# A minibinder against an Eikenella immunity protein

An aspartate projects from a helix in the middle of the site, with an acidic stretch to one side and a patch of isoleucine and valine to the other. It belongs to an Immunity protein 30 domain-containing protein from Eikenella, approached here by a 72-residue minibinder that lays its strands and a loop across the helices.

Target sequence: MKNVLEYNRILSKYRGDFDNYWYDYLVFNAIEIIDKFNDSEWEFLLNDLKNKKDELWYVAFIDTLSEIENFHNALASCILIFDKSSYEVQVSIIDTMNSILGTKKVTRDIMKKIKYIVVDFAPKSSIDSIVFHSLLSKLDHSK

Starting binder: MAERYELLDEFELEEDGTLYVLLRVRDKETGRKRRILLIKKDGKWTALFSPSYNKIRENHEISEEIAKKFQQ

In silico complex, binder last:
Amino acid sequence: MKNVLEYNRILSKYRGDFDNYWYDYLVFNAIEIIDKFNDSEWEFLLNDLKNKKDELWYVAFIDTLSEIENFHNALASCILIFDKSSYEVQVSIIDTMNSILGTKKVTRDIMKKIKYIVVDFAPKSSIDSIVFHSLLSKLDHSK
Amino acid sequence: MAERYELLDEFELEEDGTLYVLLRVRDKETGRKRRILLIKKDGKWTALFSPSYNKIRENHEISEEIAKKFQQ
């Protein structure tokens, strides 16, 4: 549990959109720690995601996920929290899943889960729409 | 410029006369994935960057030559 505590300590320092120290430095430290997670630490984190967390925590969390080695658990995390997330976090989740699927291959079952949870998403801008449709194009070619 | 970024993914969509090109690249200097949105409207290209920031913060008018280089 040492790495889970350290990861959460780093994420607690995130201050929002203009936090250059997070984006330039702290996020990489957070990624290094979560890349050390064993199965027990991942199980704890995934179960803890069922609890409500602060909006800023979710934003920091999602920002780390596109680069981590365990992309299966990154996707599992995204799938788990999507429905309960705010619109802004949902867009970040869609962007992150799109990023992972652009470079990684996953099972048909995972693709189906992702398609199911995002099927009713309604983008509010052209930029969000482009990101969403990019994800959909990857999900539709997974036959 | 082109040598700084490795193209990882590309998606194009045209809406209402505007062409959107969503690029994902690896910044070879930092190793971090970045999102670049290229927009062509009325014959002009704009690049919107999503660097270390979670949201697109910067937009730059670019030449067609530069826009094509990002797509390689």

Every structure, and every verdict on whether binding rises, falls or holds, comes from computation rather than measurement. Each round makes substitutions in the template, the best binder so far.

## 1. L8A + K33L

L8A + K33L leaves a binder predicted to be weaker. The binder's Lys33 hydrogen-bonds to the target's Thr103 and Ser99 backbone, which leucine cannot do; only its backbone bond to the target's Glu67 survives. Ala8 no longer reaches Thr103, and the pose shifts. Either loss could matter, and the template stays.

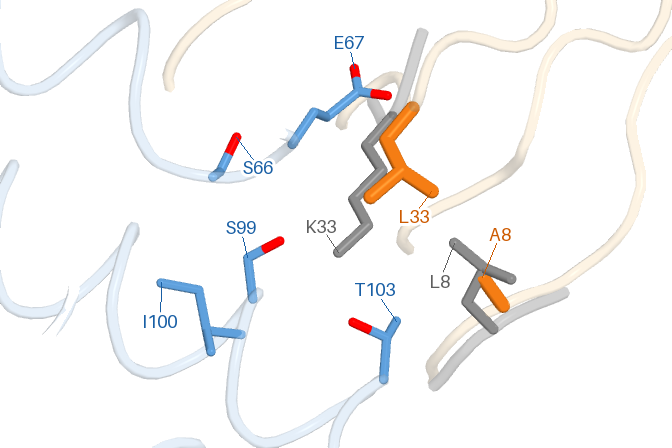
K33L and L8A near the target's Glu67, Ser99 and Thr103, with old side chains gray, new ones orange and target residues blue. Only one of the repeated predictions is pictured each time, with dashes for its possible hydrogen bonds; the description keeps to bonds found in a majority of the models.

## 2. F11L + R32H

With F11L + R32H in place, predicted engagement is far worse, and no reliable pose emerges. In the template, Phe11 lies against the target's His133, Ser134 and Ser137, while Arg32 reaches its Tyr23 backbone and Phe28. Both replacements have less reach, but their effects cannot be separated.

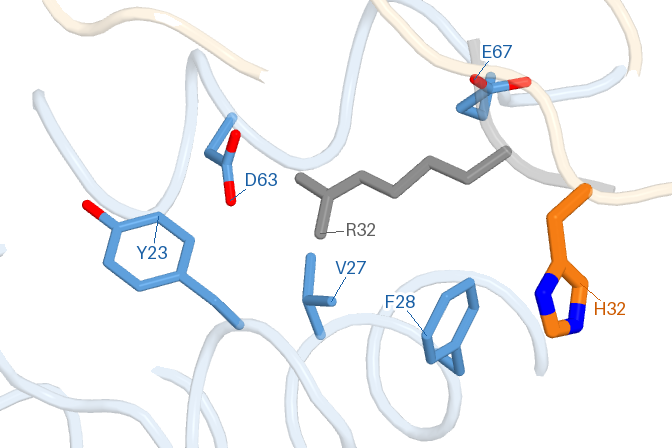
R32H, laid onto the earlier pose, near the target's Tyr23, Phe28 and Glu67.

## 3. L22E + K33Y

L22E + K33Y impairs modelled binding. Glu22 trades packing on the target's Ile130 and Val131 for hydrogen bonds to its Asn98 and Ser134, probably a poor exchange beside a hydrophobic patch. Tyr33 stays against the target's Glu67 but loses the bonds to Ser99 and Thr103.

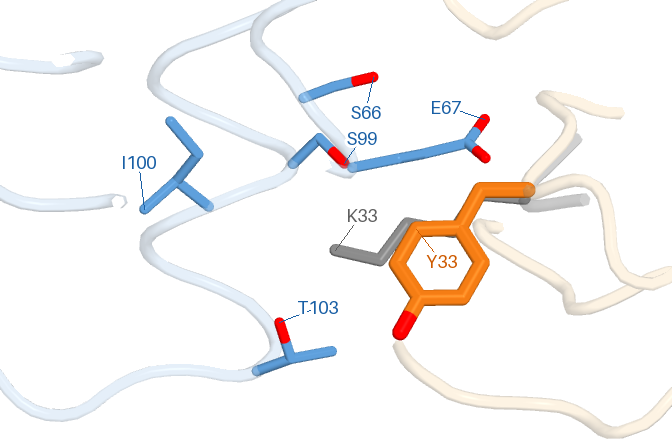
K33Y beside the target's Glu67, Ser99 and Thr103.

## 4. F11Q + L48Q

If the binder takes on F11Q + L48Q, its engagement will likely be greatly impaired. Of the target surface under the ring, Gln11 retains only Ser134. Binder position 48 has no lasting target contact either way, which points to the lost ring, although an effect on the binder's fold remains possible.

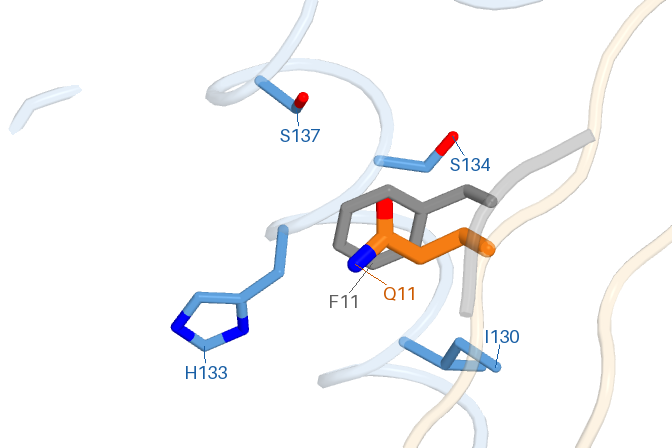
F11Q near the target's Ile130, His133, Ser134 and Ser137.

## 5. R32K + Y53F

In a word, the prediction for R32K + Y53F is worse. Lys32 keeps the target's Phe28 but drops the bond to its Tyr23 backbone. Phe53 gains packing on the target's Val131, while the binder's Tyr20, Lys33 and Ser52 all lose contacts. These scattered losses may outweigh the gain.

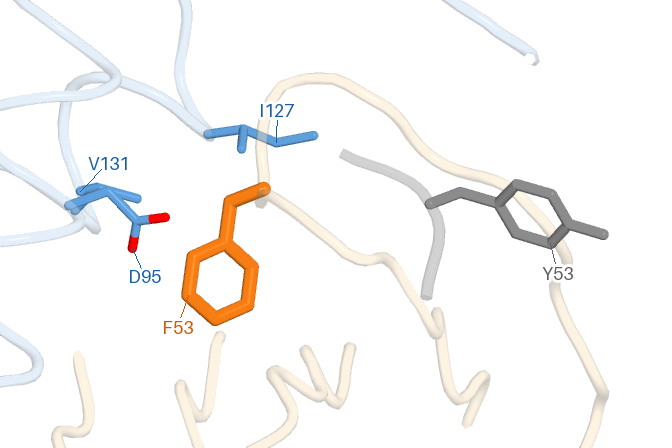
Y53F, with the old binder laid onto the new pose, near the target's Asp95, Ile127 and Val131.

## 6. K33H + L37E + K55Q

K33H + L37E + K55Q gives a far weaker predicted binder, with no dependable pose. The changes shorten a hydrogen-bond donor, put an acid where leucine meets the target's Ile127, and remove the charge that pairs with its Asp17 and Glu88. Any of them could contribute.

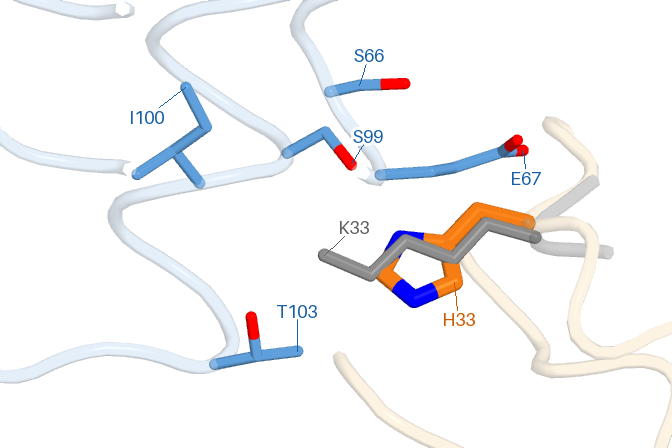
K33H near the target's Glu67, Ser99 and Thr103.

## 7. L13Y + Y20F + I56H

With L13Y + Y20F + I56H, the target is predicted to be engaged about as well as before. Tyr13 adds the target's His133 to its Ile130 contact, Phe20 keeps Ile130 but loses Ser126, and position 56 still only grazes Ile127. Gain and loss may cancel, and the template is unchanged.

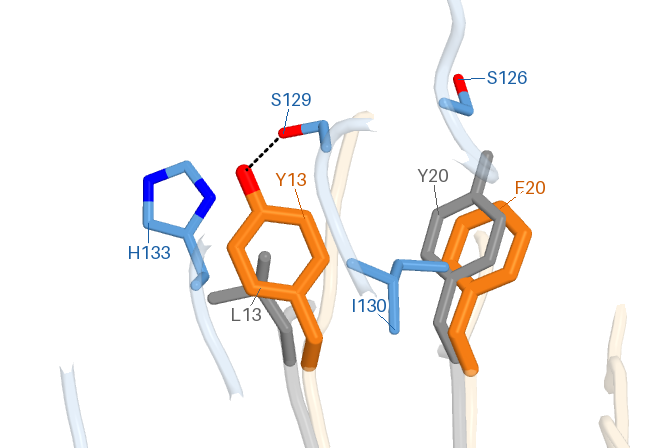
L13Y and Y20F around the target's Ser126, Ile130 and His133.

## 8. L37M + S52K

L37M + S52K improves computed binding. The flexible Met37 packs on the target's Ile130 instead of Ile127, while the binder's Leu22 loses Ile130. Lys52 gives up serine's packing on the target's Tyr23 and only brushes its surroundings, including Asp17. A positive charge may suit this acidic region, but the contacts do not clearly explain the gain. Both substitutions enter the template.

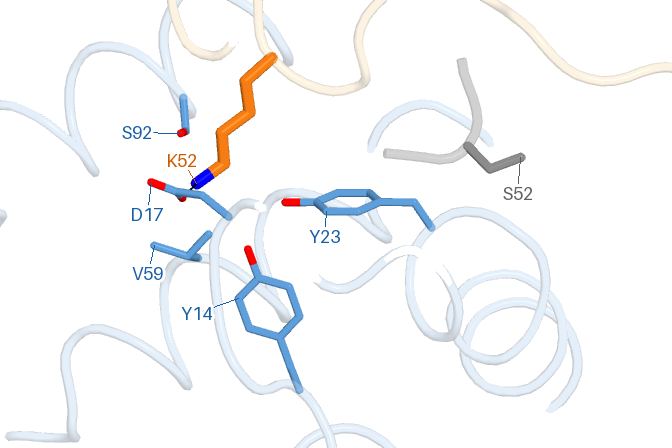
S52K, with the old binder laid onto the new pose, near the target's Asp17, Tyr23 and Ser92.

## 9. P51A + Y53P

If the binder adopts P51A + Y53P, engagement will likely be preserved. Ala51 meets the target's Tyr23 as proline does. Tyr53, which in this template rests on the target's Asp95, Ile127 and Val131, gives way to a proline that swaps Ile127 for Val91. An aromatic ring seems dispensable here, though neither change is kept.

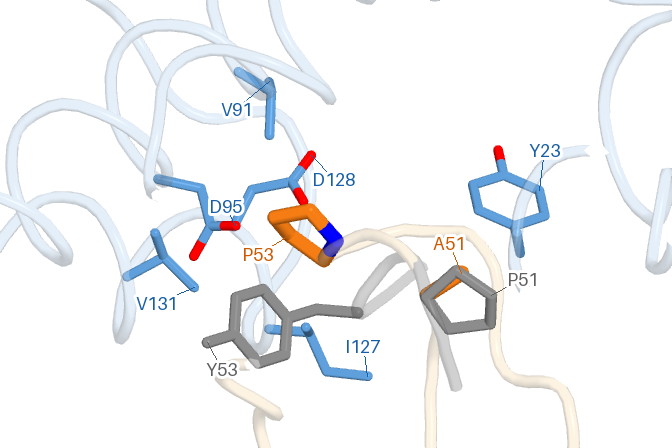
Y53P and P51A near the target's Tyr23, Val91, Asp95 and Val131.

## 10. L13R + R24L

The computed verdict on L13R + R24L is better. Arg13 retains packing on the target's Ile130 and adds packing and a hydrogen bond to its His133. Nearby, the binder's Glu15 gains the target's Ser129 and Ile130. Leu24 surrenders a salt bridge to the target's Asp95 and touches only Ser99, so that bridge appears expendable. The pair is carried forward, with the credit unresolved.

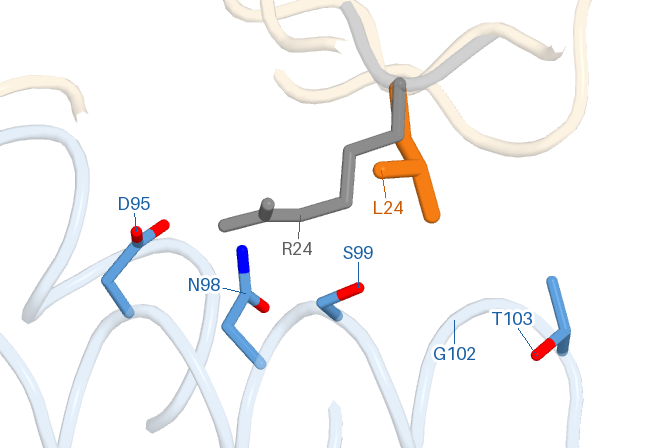
R24L near the target's Asp95, Asn98 and Ser99.

## 11. E15R + K55P

E15R + K55P leaves the binder much weaker in the model, without a trustworthy pose. Arginine reverses the charge of the residue bonded to the target's Ser129. Proline removes the salt bridges to its Asp17 and Glu88 and constrains the binder's loop. Either could unseat the complex.

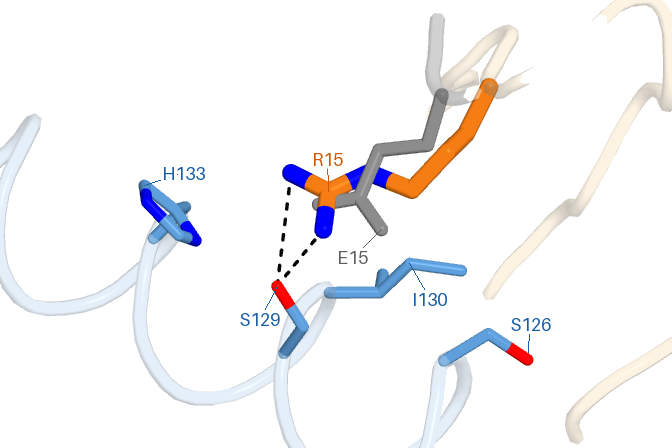
E15R near the target's Ser126, Ser129 and Ile130.

## 12. F11Q + E15Q

With F11Q + E15Q in place, modelled engagement is worse. Gln11 hydrogen-bonds to the target's Ser134 and Lys138 but abandons Ile130, His133 and Ser137. Gln15 loses the target's Ser129, and the binder's Arg13 loses its bond to His133. New polar contacts apparently do not repay these losses.

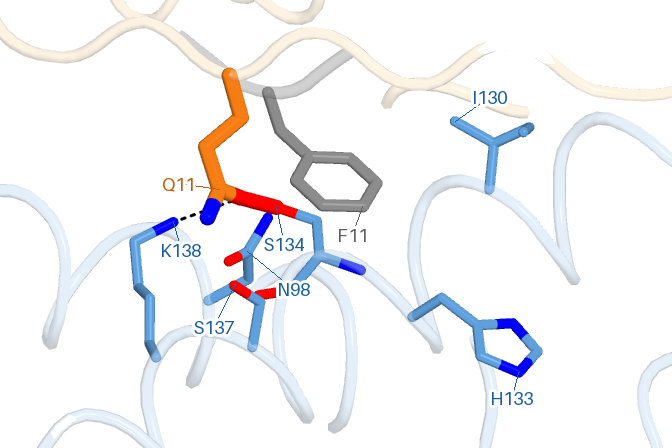
F11Q near the target's His133, Ser134 and Lys138.

## 13. F11N + E15L

F11N + E15L sharply impairs predicted binding. The short Asn11 reaches only the target's Ser134. Leu15 packs on its Ser126 and Ile130 but cannot hydrogen-bond to Ser129, and the binder's Tyr20 and Met37 lose packing too. The grip on this helix seems to loosen as a whole.

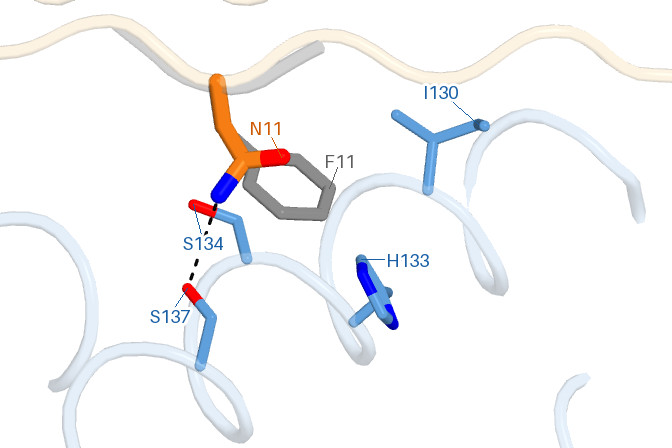
F11N near the target's Ile130, His133, Ser134 and Ser137.

## 14. D9E + Y20K

If the binder takes on D9E + Y20K, engagement is expected to fall steeply, and no credible pose is found. Glu9 lengthens the acid paired with the target's Lys138, while Lys20 replaces a ring on its Ser126 and Ile130 with a charge. The latter is chemically harsher, but is not tested alone.

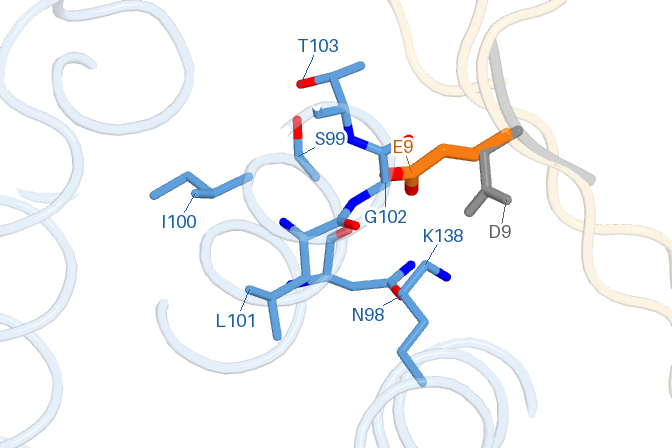
D9E, laid onto the earlier pose, near the target's Gly102 and Lys138.

## 15. L22F + K33R + N54D

L22F + K33R + N54D can be summed up as far worse in prediction. Asp54 trades packing on the target's Val91 for a place near its Asp95 and Asp128, where repulsion is likely. Arg33 loses the bonds to the target's Ser99 and approaches its positive Lys104. Phe22 covers more of the hydrophobic patch, but may displace the binder's Phe11, which leaves the target's His133 and Ser137.

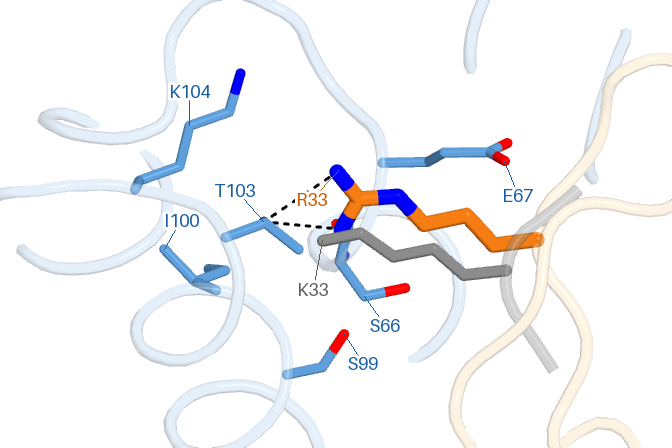
K33R near the target's Glu67, Thr103 and Lys104.

## 16. F11Y + N54S

F11Y + N54S yields an equally good predicted binder. Tyr11 covers the same target residues as phenylalanine, suggesting that the ring is what counts. The neutral Ser54 sits loosely by the target's Val91 and Asp128. The binder's Arg13 and Lys33 shed some contacts without evident cost, and the template stands.

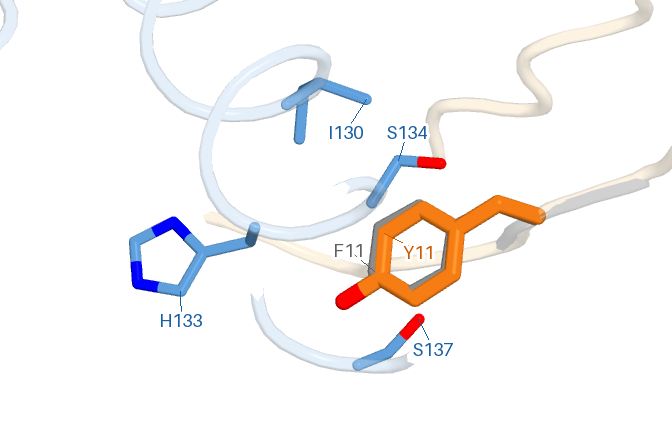
F11Y against the target's Ile130, His133, Ser134 and Ser137.

## 17. K33R + K52R + Y53A

With K33R + K52R + Y53A in place, the target is predicted to be engaged better. Where Lys52 makes only glancing contact, arginine forms salt bridges to the target's Asp63 and Asp95, hydrogen-bonds to its Thr96 and Ser92 backbone, and packs on its Tyr23. This network is the likeliest source of the gain, as the broad guanidinium group can serve several acceptors at once.

Ala53 keeps its packing and adds a backbone bond to the target's Asp95. Arg33 here retains the target's Ser99 and Thr103, so round 15 does not reflect a general intolerance of arginine. All three substitutions join the template.

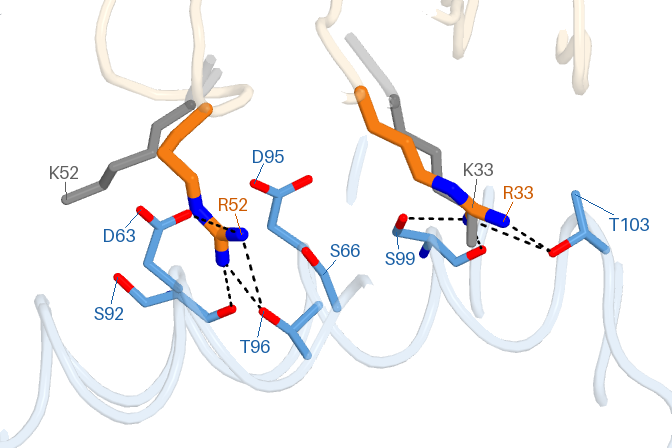
K33R and K52R among the target's Asp63, Asp95, Thr96, Ser99 and Thr103.

## 18. F11L + R34K + A53V

F11L + R34K + A53V greatly impairs computed binding. Leu11 holds only the target's Ser134, so hydrophobicity alone seems no substitute for a ring. Lys34 loses the salt bridge to the target's Asp24, although the binder's Arg57 takes it up. Val53 keeps alanine's contacts and is the least likely cause.

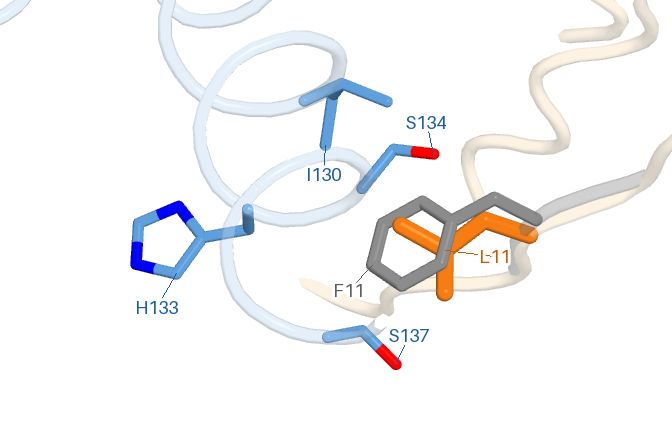
F11L near the target's Ile130, His133, Ser134 and Ser137.

## 19. D9M + A53H

If the binder acquires D9M + A53H, engagement will likely be impaired. Met9 packs on the target's Lys138 but cannot form aspartate's salt bridge. His53 bonds to the target's Asp95 through its side chain instead of its backbone, and the binder's Arg32 loses a bridge to the target's Asp63. Lost charge pairing may explain the decline; neither substitution is kept.

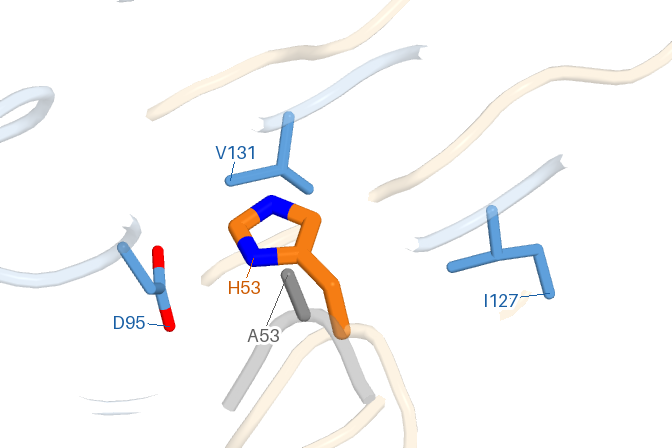
A53H near the target's Asp95, Ile127 and Val131.

## What the target asks of a binder

The best design is the template from round 17, predicted to bind far better than the start and with a confidently modelled interface. It carries L13R + R24L + K33R + L37M + S52R + Y53A.

Final binder: MAERYELLDEFEREEDGTLYVLLLVRDKETGRRRRIMLIKKDGKWTALFSPRANKIRENHEISEEIAKKFQQ

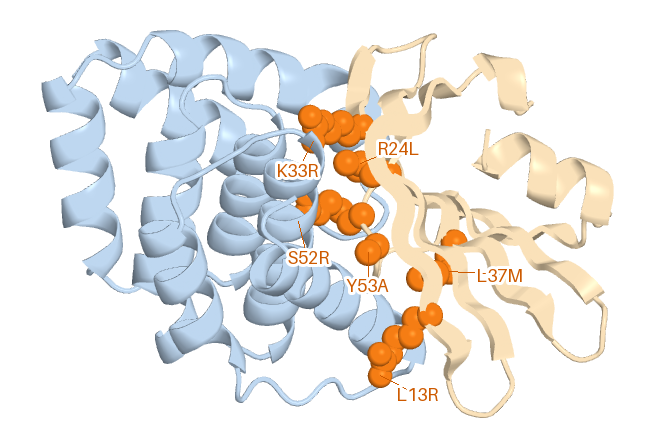
The final complex, with the target pale blue, the binder pale orange and side chains that differ from the start as orange spheres.

The predictions favor an aromatic ring at binder position 11, phenylalanine or tyrosine, against the target's Ile130, His133, Ser134 and Ser137. Around it, they favor the binder's Tyr20, Leu22 and Met37 on the hydrophobic patch, with Arg13 and Glu15 bonding to the target's His133 and Ser129.

On the acidic side, they favor arginine at binder position 52, bridging the target's Asp63 and Asp95, supported by the binder's Arg32, Arg34, Arg35 and Lys55. Binder position 33 suits lysine or arginine, long donors that reach the target's Ser99 and Thr103, and Asp9 complements the target's Lys138. Binder position 53 can be small.

Since the substitutions come in groups, the cautions are inferences. The predictions disfavor leucine or amides at binder position 11, charges at 20, 22 or 37, an acid at 54, and loss of the positive charge at 33 or 55.